# Fitting a nanobody to an IreB family protein

One glutamine stood out on the target, an IreB family regulatory phosphoprotein from Bacillota. It lay on a mostly helical, arginine-rich surface, where the starting nanobody reached it with hydrogen bonds from both CDR1 and CDR3. No experimental measurements support what follows; the structures and binding outcomes are all predictions.

Target sequence: MPSSPNETRRFPLVRDQLRAAAIRRSFQLAYEALREKGYEPIDQLIGYLMSGDPAYVTSHRGARSAMRQFARDELIEELLRYYFEGEA

Starting nanobody: QVQLVESGGGLVQPGGSLRLSCAASGFTLSEYWSYWVRQAPGKGPEWLSHMIPKGNDAKYTDSVKGRFTISRDNAKNTLYLQMNSLKPDDTAVYYCVAFQFYDTYSDYWGQGTQVTVSS

Modelled complex:
Amino acid sequence: MPSSPNETRRFPLVRDQLRAAAIRRSFQLAYEALREKGYEPIDQLIGYLMSGDPAYVTSHRGARSAMRQFARDELIEELLRYYFEGEA
Amino acid sequence: QVQLVESGGGLVQPGGSLRLSCAASGFTLSEYWSYWVRQAPGKGPEWLSHMIPKGNDAKYTDSVKGRFTISRDNAKNTLYLQMNSLKPDDTAVYYCVAFQFYDTYSDYWGQGTQVTVSS
């Protein structure tokens, strides 16, 4: 069955921009949500990135669900791109 | 059957308000990134606002911040865009988009609803 009639409006560049933005938003959300729950956010995010255990990221505000949409190497890649290249 | 259906568009005078609705069926909208996107004639898409999966957090582009409000009613599986202080520059087709990056990228687009702001 065909998808919506608006599929032709998808653009490859827009998709890549969406992924990068969603990753950055997920990190921002996780940081804020972890702080609100009393954790040290950087320590917890390092724990998640190093181990793959999503329990390091709180479920508060949907942070865990948002972070889990991406492979860890995709998350790390976006951090490096942001640090060295700025917004993509 | 997966579907997003926008409604609530129309003709409005400058300074007026409209509320757009986007009813989702065939999937749980709150598990997706939910966006409002508009496209004016002859222009590329402008990504206006989004809500994150499973939460109520929202972000807005500068051109609509303070005038537009995105919200989601999970019980109705529906996304909304409250548009206040409308300007002629807001004239466009408005689309609802839902997407996720689990396993593989997937996205759903509505058909669009026309908003025209004119004296």

Numbering is sequential along each chain, without an antibody scheme. The glutamine was the target's Q69, bonded to the binder's W33 and to the backbone of its F101. Nearby, the binder's D57 formed salt bridges with target R25 and R61, while its Y35, W47 and F99 covered target L18. Each candidate was built on the best design so far and compared with it.

## The surface around L18 and R25

Y35R/I52W/K54R was expected to lower affinity. In the binder, Y35 of CDR1 had rested on the target's L18, while in CDR2, I52 had met R25 and L29, and K54 had met S65. The candidate could not be placed reliably. Arginine near a leucine, or tryptophan in an isoleucine's space, might each have been a poor fit.

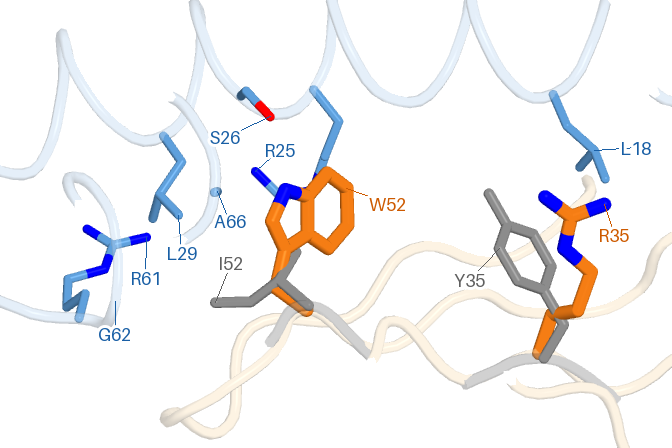
I52W and Y35R are laid onto the earlier pose near target L18, R25 and L29, with old side chains gray, new ones orange and target residues blue. Here and below, any dashes link polar atoms that lie close in one sampled model; a bond that most other predictions lack is treated as absent in the text.

Predicted binding by Y35M/I52N/D107F trailed that of the best design so far. It removed the binder's ring beside target L18, put a polar amide beside L29, and changed a CDR3 aspartate that had no steady partner. With no dependable model, lost nonpolar contact was only a plausible explanation.

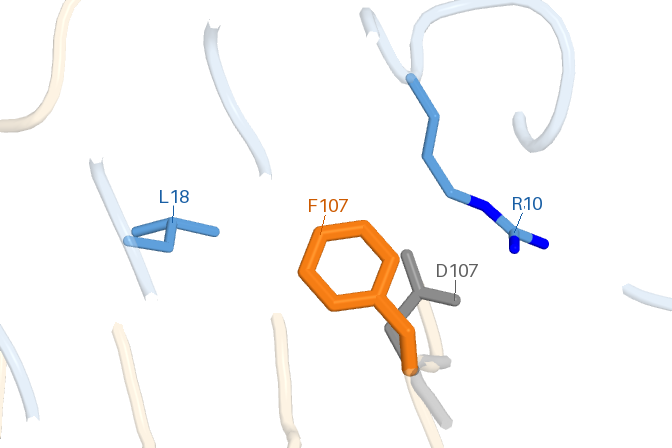
D107F is laid onto the earlier pose with target R10 and L18.

For F99M, the computed verdict was a greatly improved binder, and the substitution was kept. This CDR3 position lay against the target's L18 as either residue, so the contacts did not explain the gain. A flexible methionine may have fitted the leucine better than a rigid ring, even though the binder's K59 now came near the like charge of target R25.

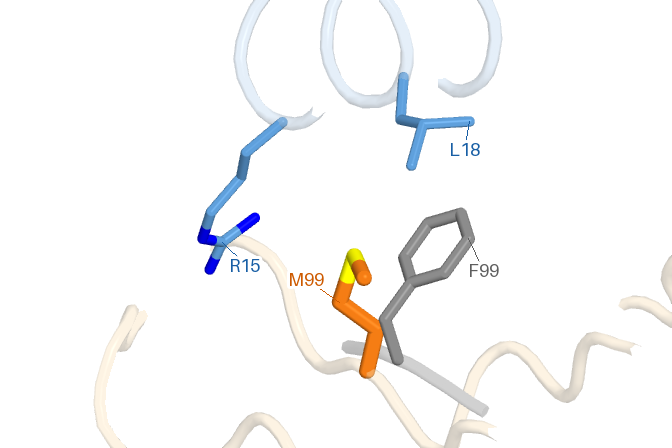
F99M is shown with target R15 and L18.

## CDR2 and CDR3 around Q69

P53N, the next candidate, was predicted to weaken binding sharply. The CDR2 proline had only grazed the target's G62, S65, A66 and Q69, yet the model became uncertain without it. Proline restricts the backbone, so its job may have been to shape the loop.

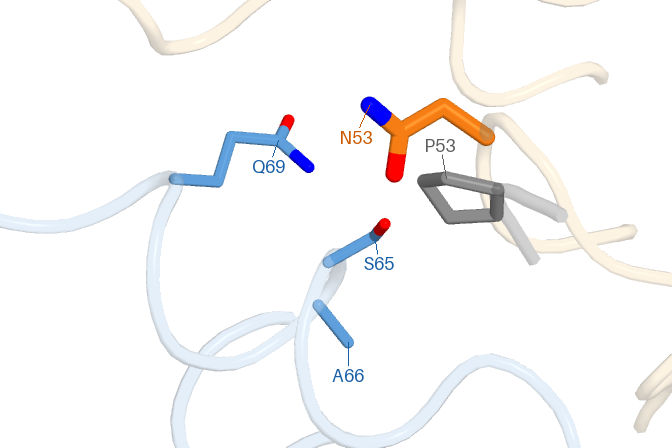
P53N is shown with target S65, A66 and Q69.

F101Y fell far short of the best design so far in the prediction. The CDR3 phenylalanine had nestled among the target's L18, R19, A22 and F70. Tyrosine adds only a hydroxyl, but in this background no convincing complex emerged, leaving the cause unclear.

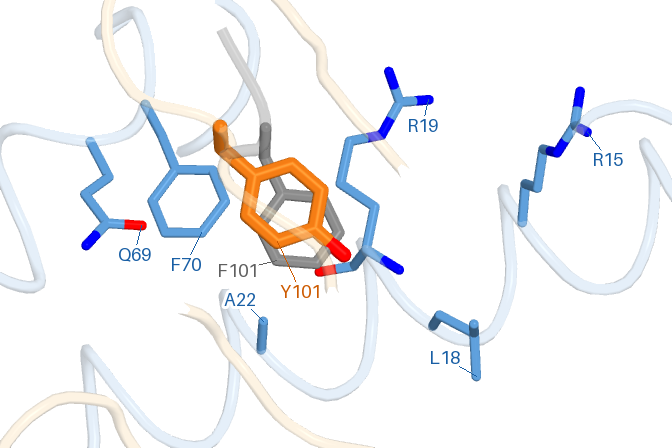
F101Y is shown with target L18, R19, A22 and F70.

P53G/D107L/Y108G was expected to reduce affinity greatly. It replaced the CDR2 proline with flexible glycine and removed the salt bridge that binder D107 by then made with target R15; the binder's Y108 had no lasting contact. The pose was unresolved, and either a looser loop or the missing charge could have contributed.

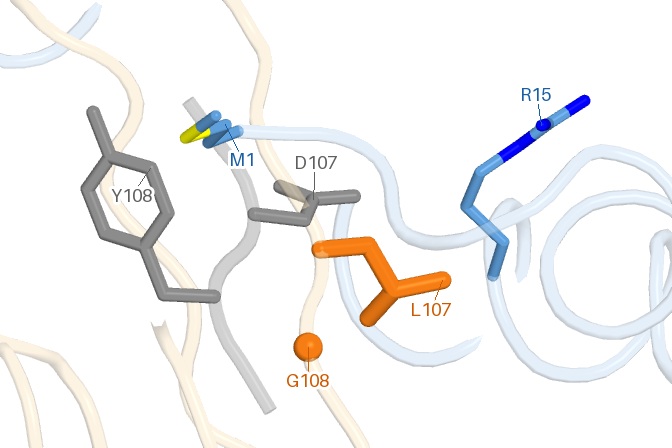
D107L and Y108G are shown with target M1 and R15.

Modelled binding by Y32Q/K54P/Q100F lagged far behind. The binder's Y32 in CDR1 and Q100 in CDR3 had brushed the target's Q69, and its K54 had leaned on S65. A second consecutive proline may have distorted CDR2, but without a trustworthy structure no single substitution could be blamed.

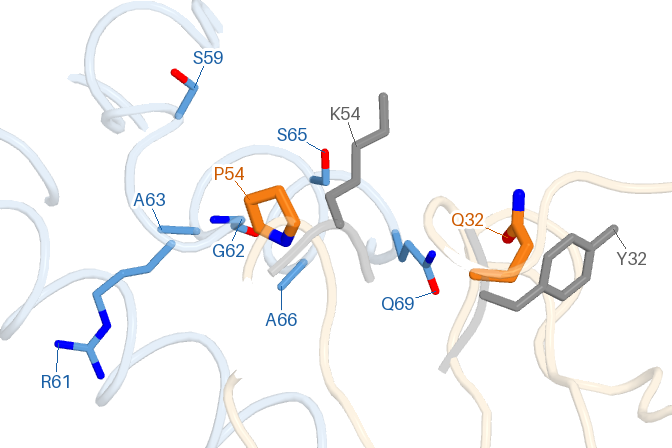
K54P and Y32Q are laid onto the earlier pose near target G62, S65 and Q69.

Y102G gave a binder predicted to be impaired. Glycine preserved this CDR3 position's backbone-to-backbone hydrogen bond with target Q69 but lost the ring's packing there. The binder also shifted: its Y35 bonded to the backbone of target L18 and its V37 met V14 and L18, while its E31, W33 and K54 lost contacts with Q69, A66 and S65, respectively. The exchange appeared unfavorable.

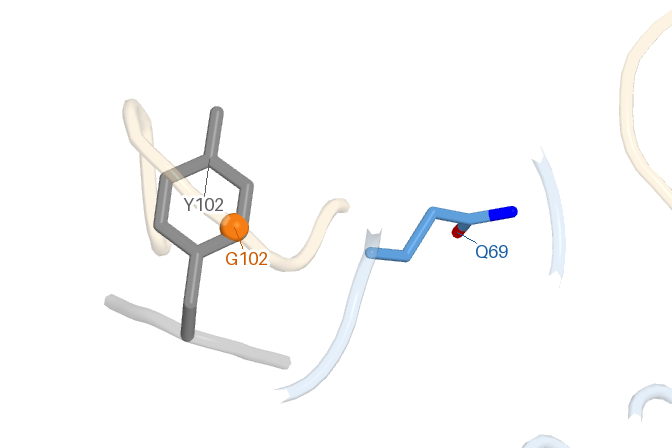
Y102G is shown with target Q69.

I52V/K54G/F101Y was predicted to strengthen binding and became the best design so far. The binder's V52 still met target L29, while G54 only skimmed R61, G62 and S65. Its Y101 retained the phenylalanine's neighbors and made a backbone hydrogen bond to Q69, and its K59 no longer crowded the charge of target R25. Since F101Y alone had fared badly, the smaller CDR2 side chains may have let the binder settle in a way that suited tyrosine.

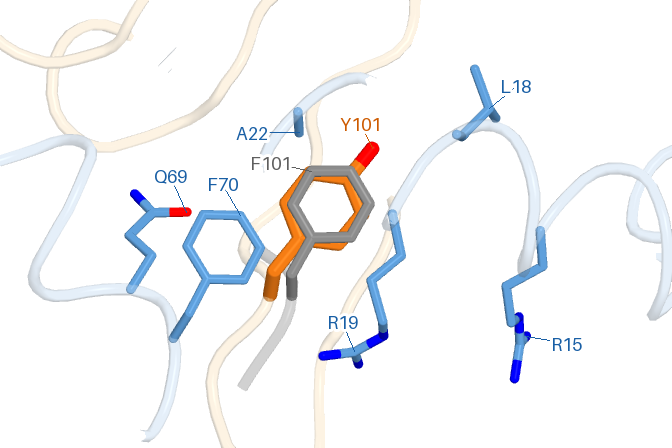
F101Y is shown with target R19, A22, Q69 and F70.

## The aromatic residues facing A22 and F70

In the calculation, W33N/G54Y/K59Y badly underperformed the best design so far. The binder's N33 kept the hydrogen bond to target Q69 but gave up tryptophan's broad contact with A22, R25, A66 and F70. Its Y54 reached S65, and Y59 lay on R25 as lysine had. The pose again slid, bonding binder Y35 to the backbone of target L18 and parting binder V52 from L29. The lost ring was a likely contributor, though it was not changed alone.

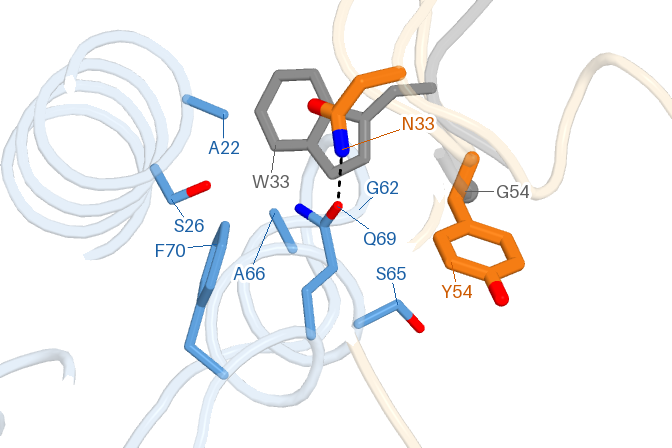
W33N and G54Y are shown with target A22, S65, A66, Q69 and F70.

Y101T/Y102D/D107R was expected to cut affinity steeply. It stripped CDR3 of the rings lying against the target's F70 and Q69, and placed a positive charge at a position bordering target R15. Lost packing and repulsion were both reasonable suspects, but no firm pose was available to separate them.

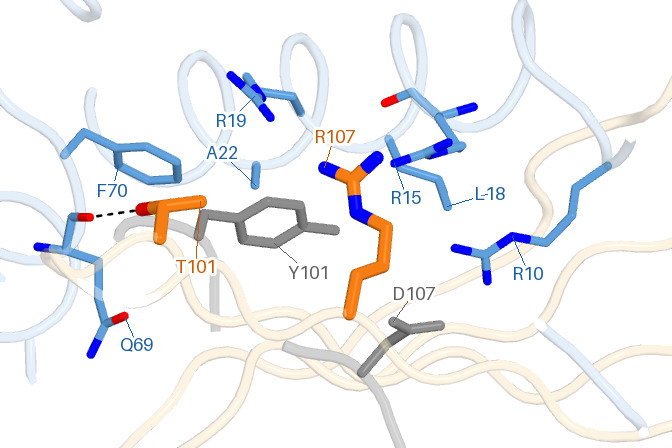
Y101T and D107R are shown with target R15, R19, A22 and F70.

Computed binding by Y35E/G54S/Y101W was far weaker than that of the best design so far. The binder's Y35 had lightly touched target L18 and A22, an unwelcoming place for a charge, and its G54 had passed close to G62. Tryptophan may also have been too large for the space Y101 occupied. The uncertain model confirmed none of these ideas.

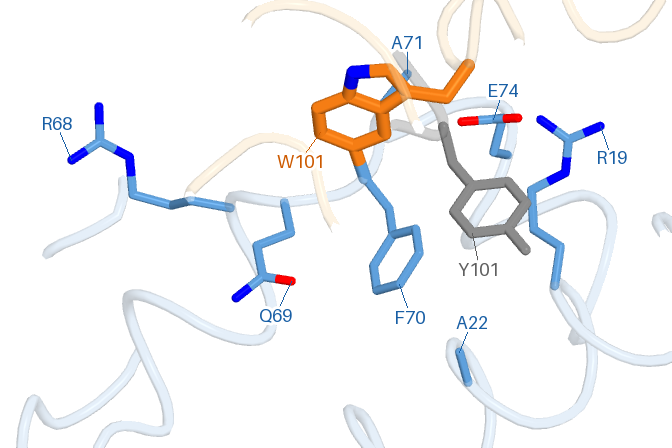
Y101W is shown with target R19, A22, Q69 and F70.

The prediction for D57N/Y101D/Y102H was a severely impaired binder. Asparagine removed the CDR2 charge that paired with target R25 and R61, aspartate replaced the ring beside A22 and F70, and histidine replaced the tyrosine on Q69. With several interactions disturbed and no credible placement, their separate costs remained unknown.

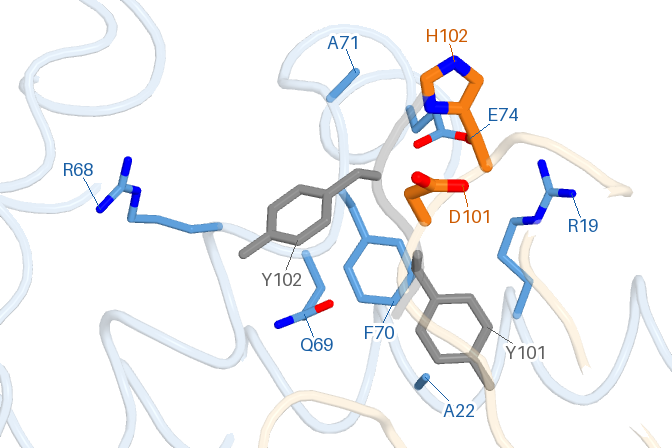
Y101D and Y102H are shown with target R19, R68, Q69 and F70.

## CDR3 between R15 and Q69

Y105L was predicted to tighten binding and was carried forward. The CDR3 tyrosine had both lain against and hydrogen-bonded to the target's R15; leucine kept only the packing. Arginine has a nonpolar stalk that leucine may have fitted well, and an exposed hydrogen bond can be worth little because water competes for it.

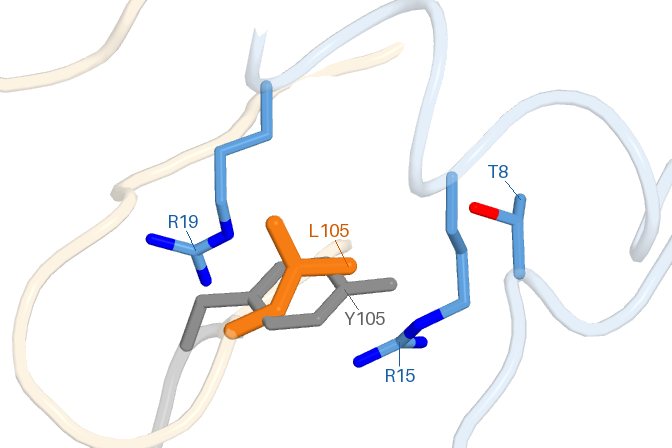
Y105L is shown with target T8, R15 and R19.

Q100L ranked far below the best design so far in predicted binding. Where the binder's glutamine had pressed against target Q69, leucine hardly reached it. The familiar shift returned, with binder Y35 bonding to the backbone of target L18, while binder W47, K59 and Y101 lost contact with V14, R25 and L18, respectively. In this loop, leucine seemed to unsettle the whole interface.

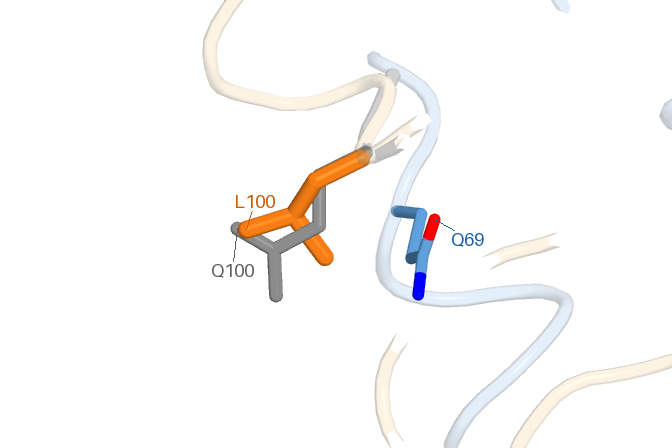
Q100L is shown with target Q69.

Y101Q was expected to lower affinity markedly. The binder's tyrosine had filled the space among target L18, R19, A22 and F70, with backbone hydrogen bonds to R19 and Q69. Glutamine could in principle make the same backbone bonds, so the absence of a reliable complex suggested that the ring itself mattered.

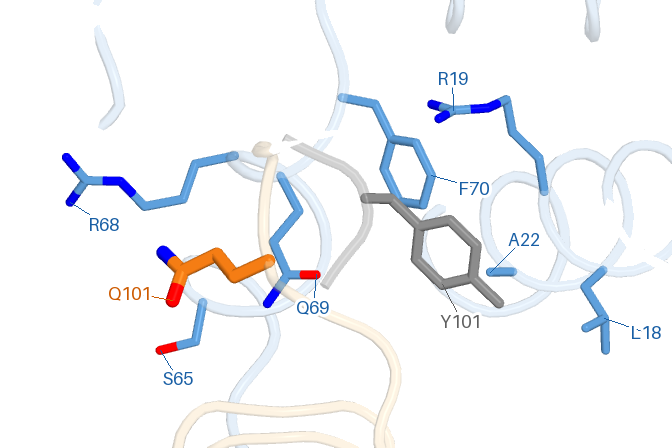
Y101Q is laid onto the earlier pose near target R19, A22, Q69 and F70.

Predicted binding by G54P/D57N/L105R fell well behind, by a large margin. Proline stiffened CDR2 beside target G62, asparagine forfeited the salt bridges to R25 and R61, and arginine faced the target's R15. No clear binding mode emerged. Both charge changes made the binder more positive, which probably suited this surface poorly.

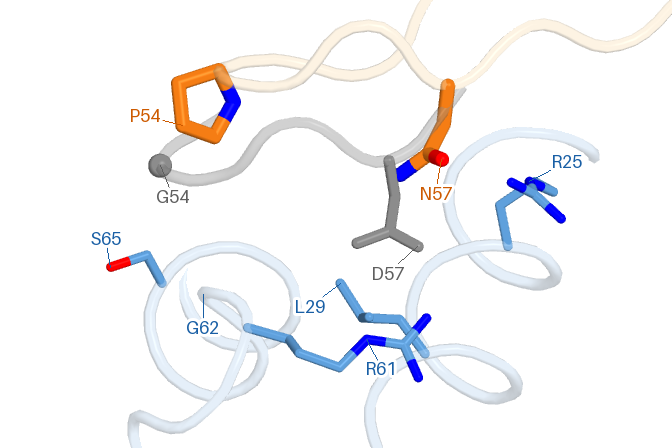
D57N and G54P are shown with target R25, L29, R61 and G62.

Q100L/Y102G/D107E was judged an improved binder by the prediction and was adopted. The binder's L100 now sat against target Q69, G102 kept the backbone bond to it, and E107 just touched T8, although Y101 lost contact with L18. Q100L and Y102G had each been harmful alone. Removing the tyrosine may have made room for the leucine, but D107E and the earlier changes could also have mattered.

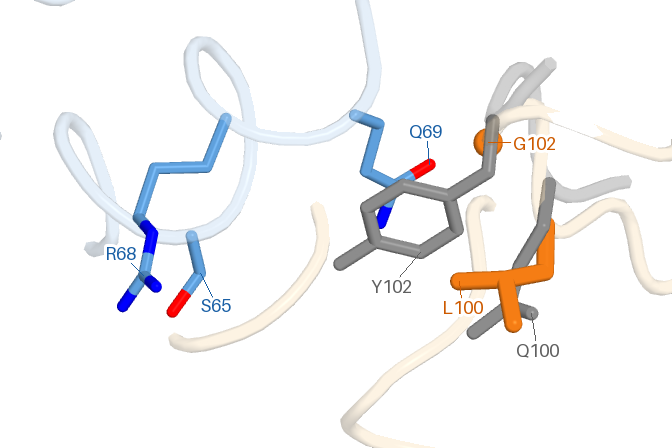
Y102G and Q100L are shown with target S65, R68 and Q69.

## CDR2 beside L29

V52I, a return to the starting residue, was predicted to weaken binding. Isoleucine kept valine's contacts with target R25 and L29 and added G62, while the binder's W33 gained F70. Those additions did not explain the decline; the extra carbon may have slightly overfilled the space.

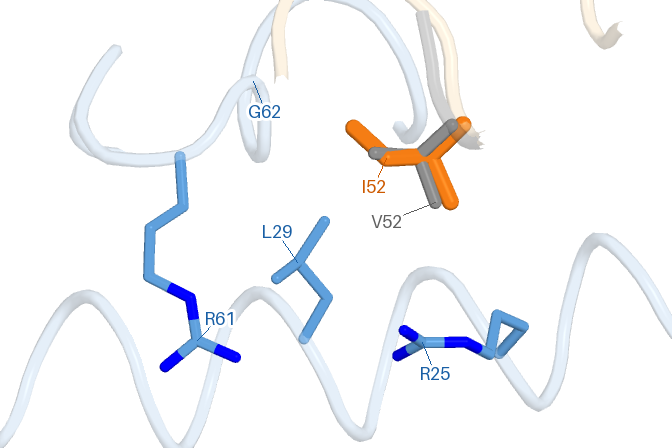
V52I is shown with target R25, L29, R61 and G62.

## The assembled interface

The best design overall came from the Q100L/Y102G/D107E candidate and carried I52V/K54G/F99M/Q100L/F101Y/Y102G/Y105L/D107E. It was predicted to bind far better than the start, with a confidently modelled interface.

Final nanobody: QVQLVESGGGLVQPGGSLRLSCAASGFTLSEYWSYWVRQAPGKGPEWLSHMVPGGNDAKYTDSVKGRFTISRDNAKNTLYLQMNSLKPDDTAVYYCVAMLYGDTLSEYWGQGTQVTVSS

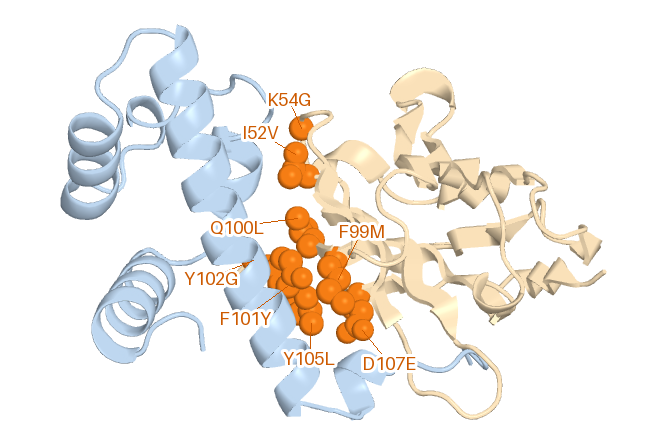
The final complex shows the target in pale blue, the binder in pale orange and the side chains that differ from the start as orange spheres.

## What this target wants from a binder

The predictions favored surrounding the target's Q69 with hydrogen bonds, from binder W33 and the backbones of positions 31, 101 and 102. They favored aromatic rings at binder positions 33 and 101, covering target A22 and its neighbors, and an acidic D57 facing R25 and R61. The evidence for W33 and D57 came only from contacts and combined substitutions.

Elsewhere, modest side chains were preferred: methionine at binder position 99 near target L18, leucine at 105 against R15, and valine at 52 against R25 and L29. Proline at 53 appeared to hold CDR2 in shape, with G54 bonding backbone to backbone with target G62.

The predictions argued against adding positive charge near the target's arginines, putting a polar nonaromatic residue at binder position 101, or replacing P53. Shifted poses that bonded binder Y35 to the backbone of target L18 consistently ranked lower. Y101, L100 and G102 were favored only alongside other changes, so they are best carried with the residues that accompanied them.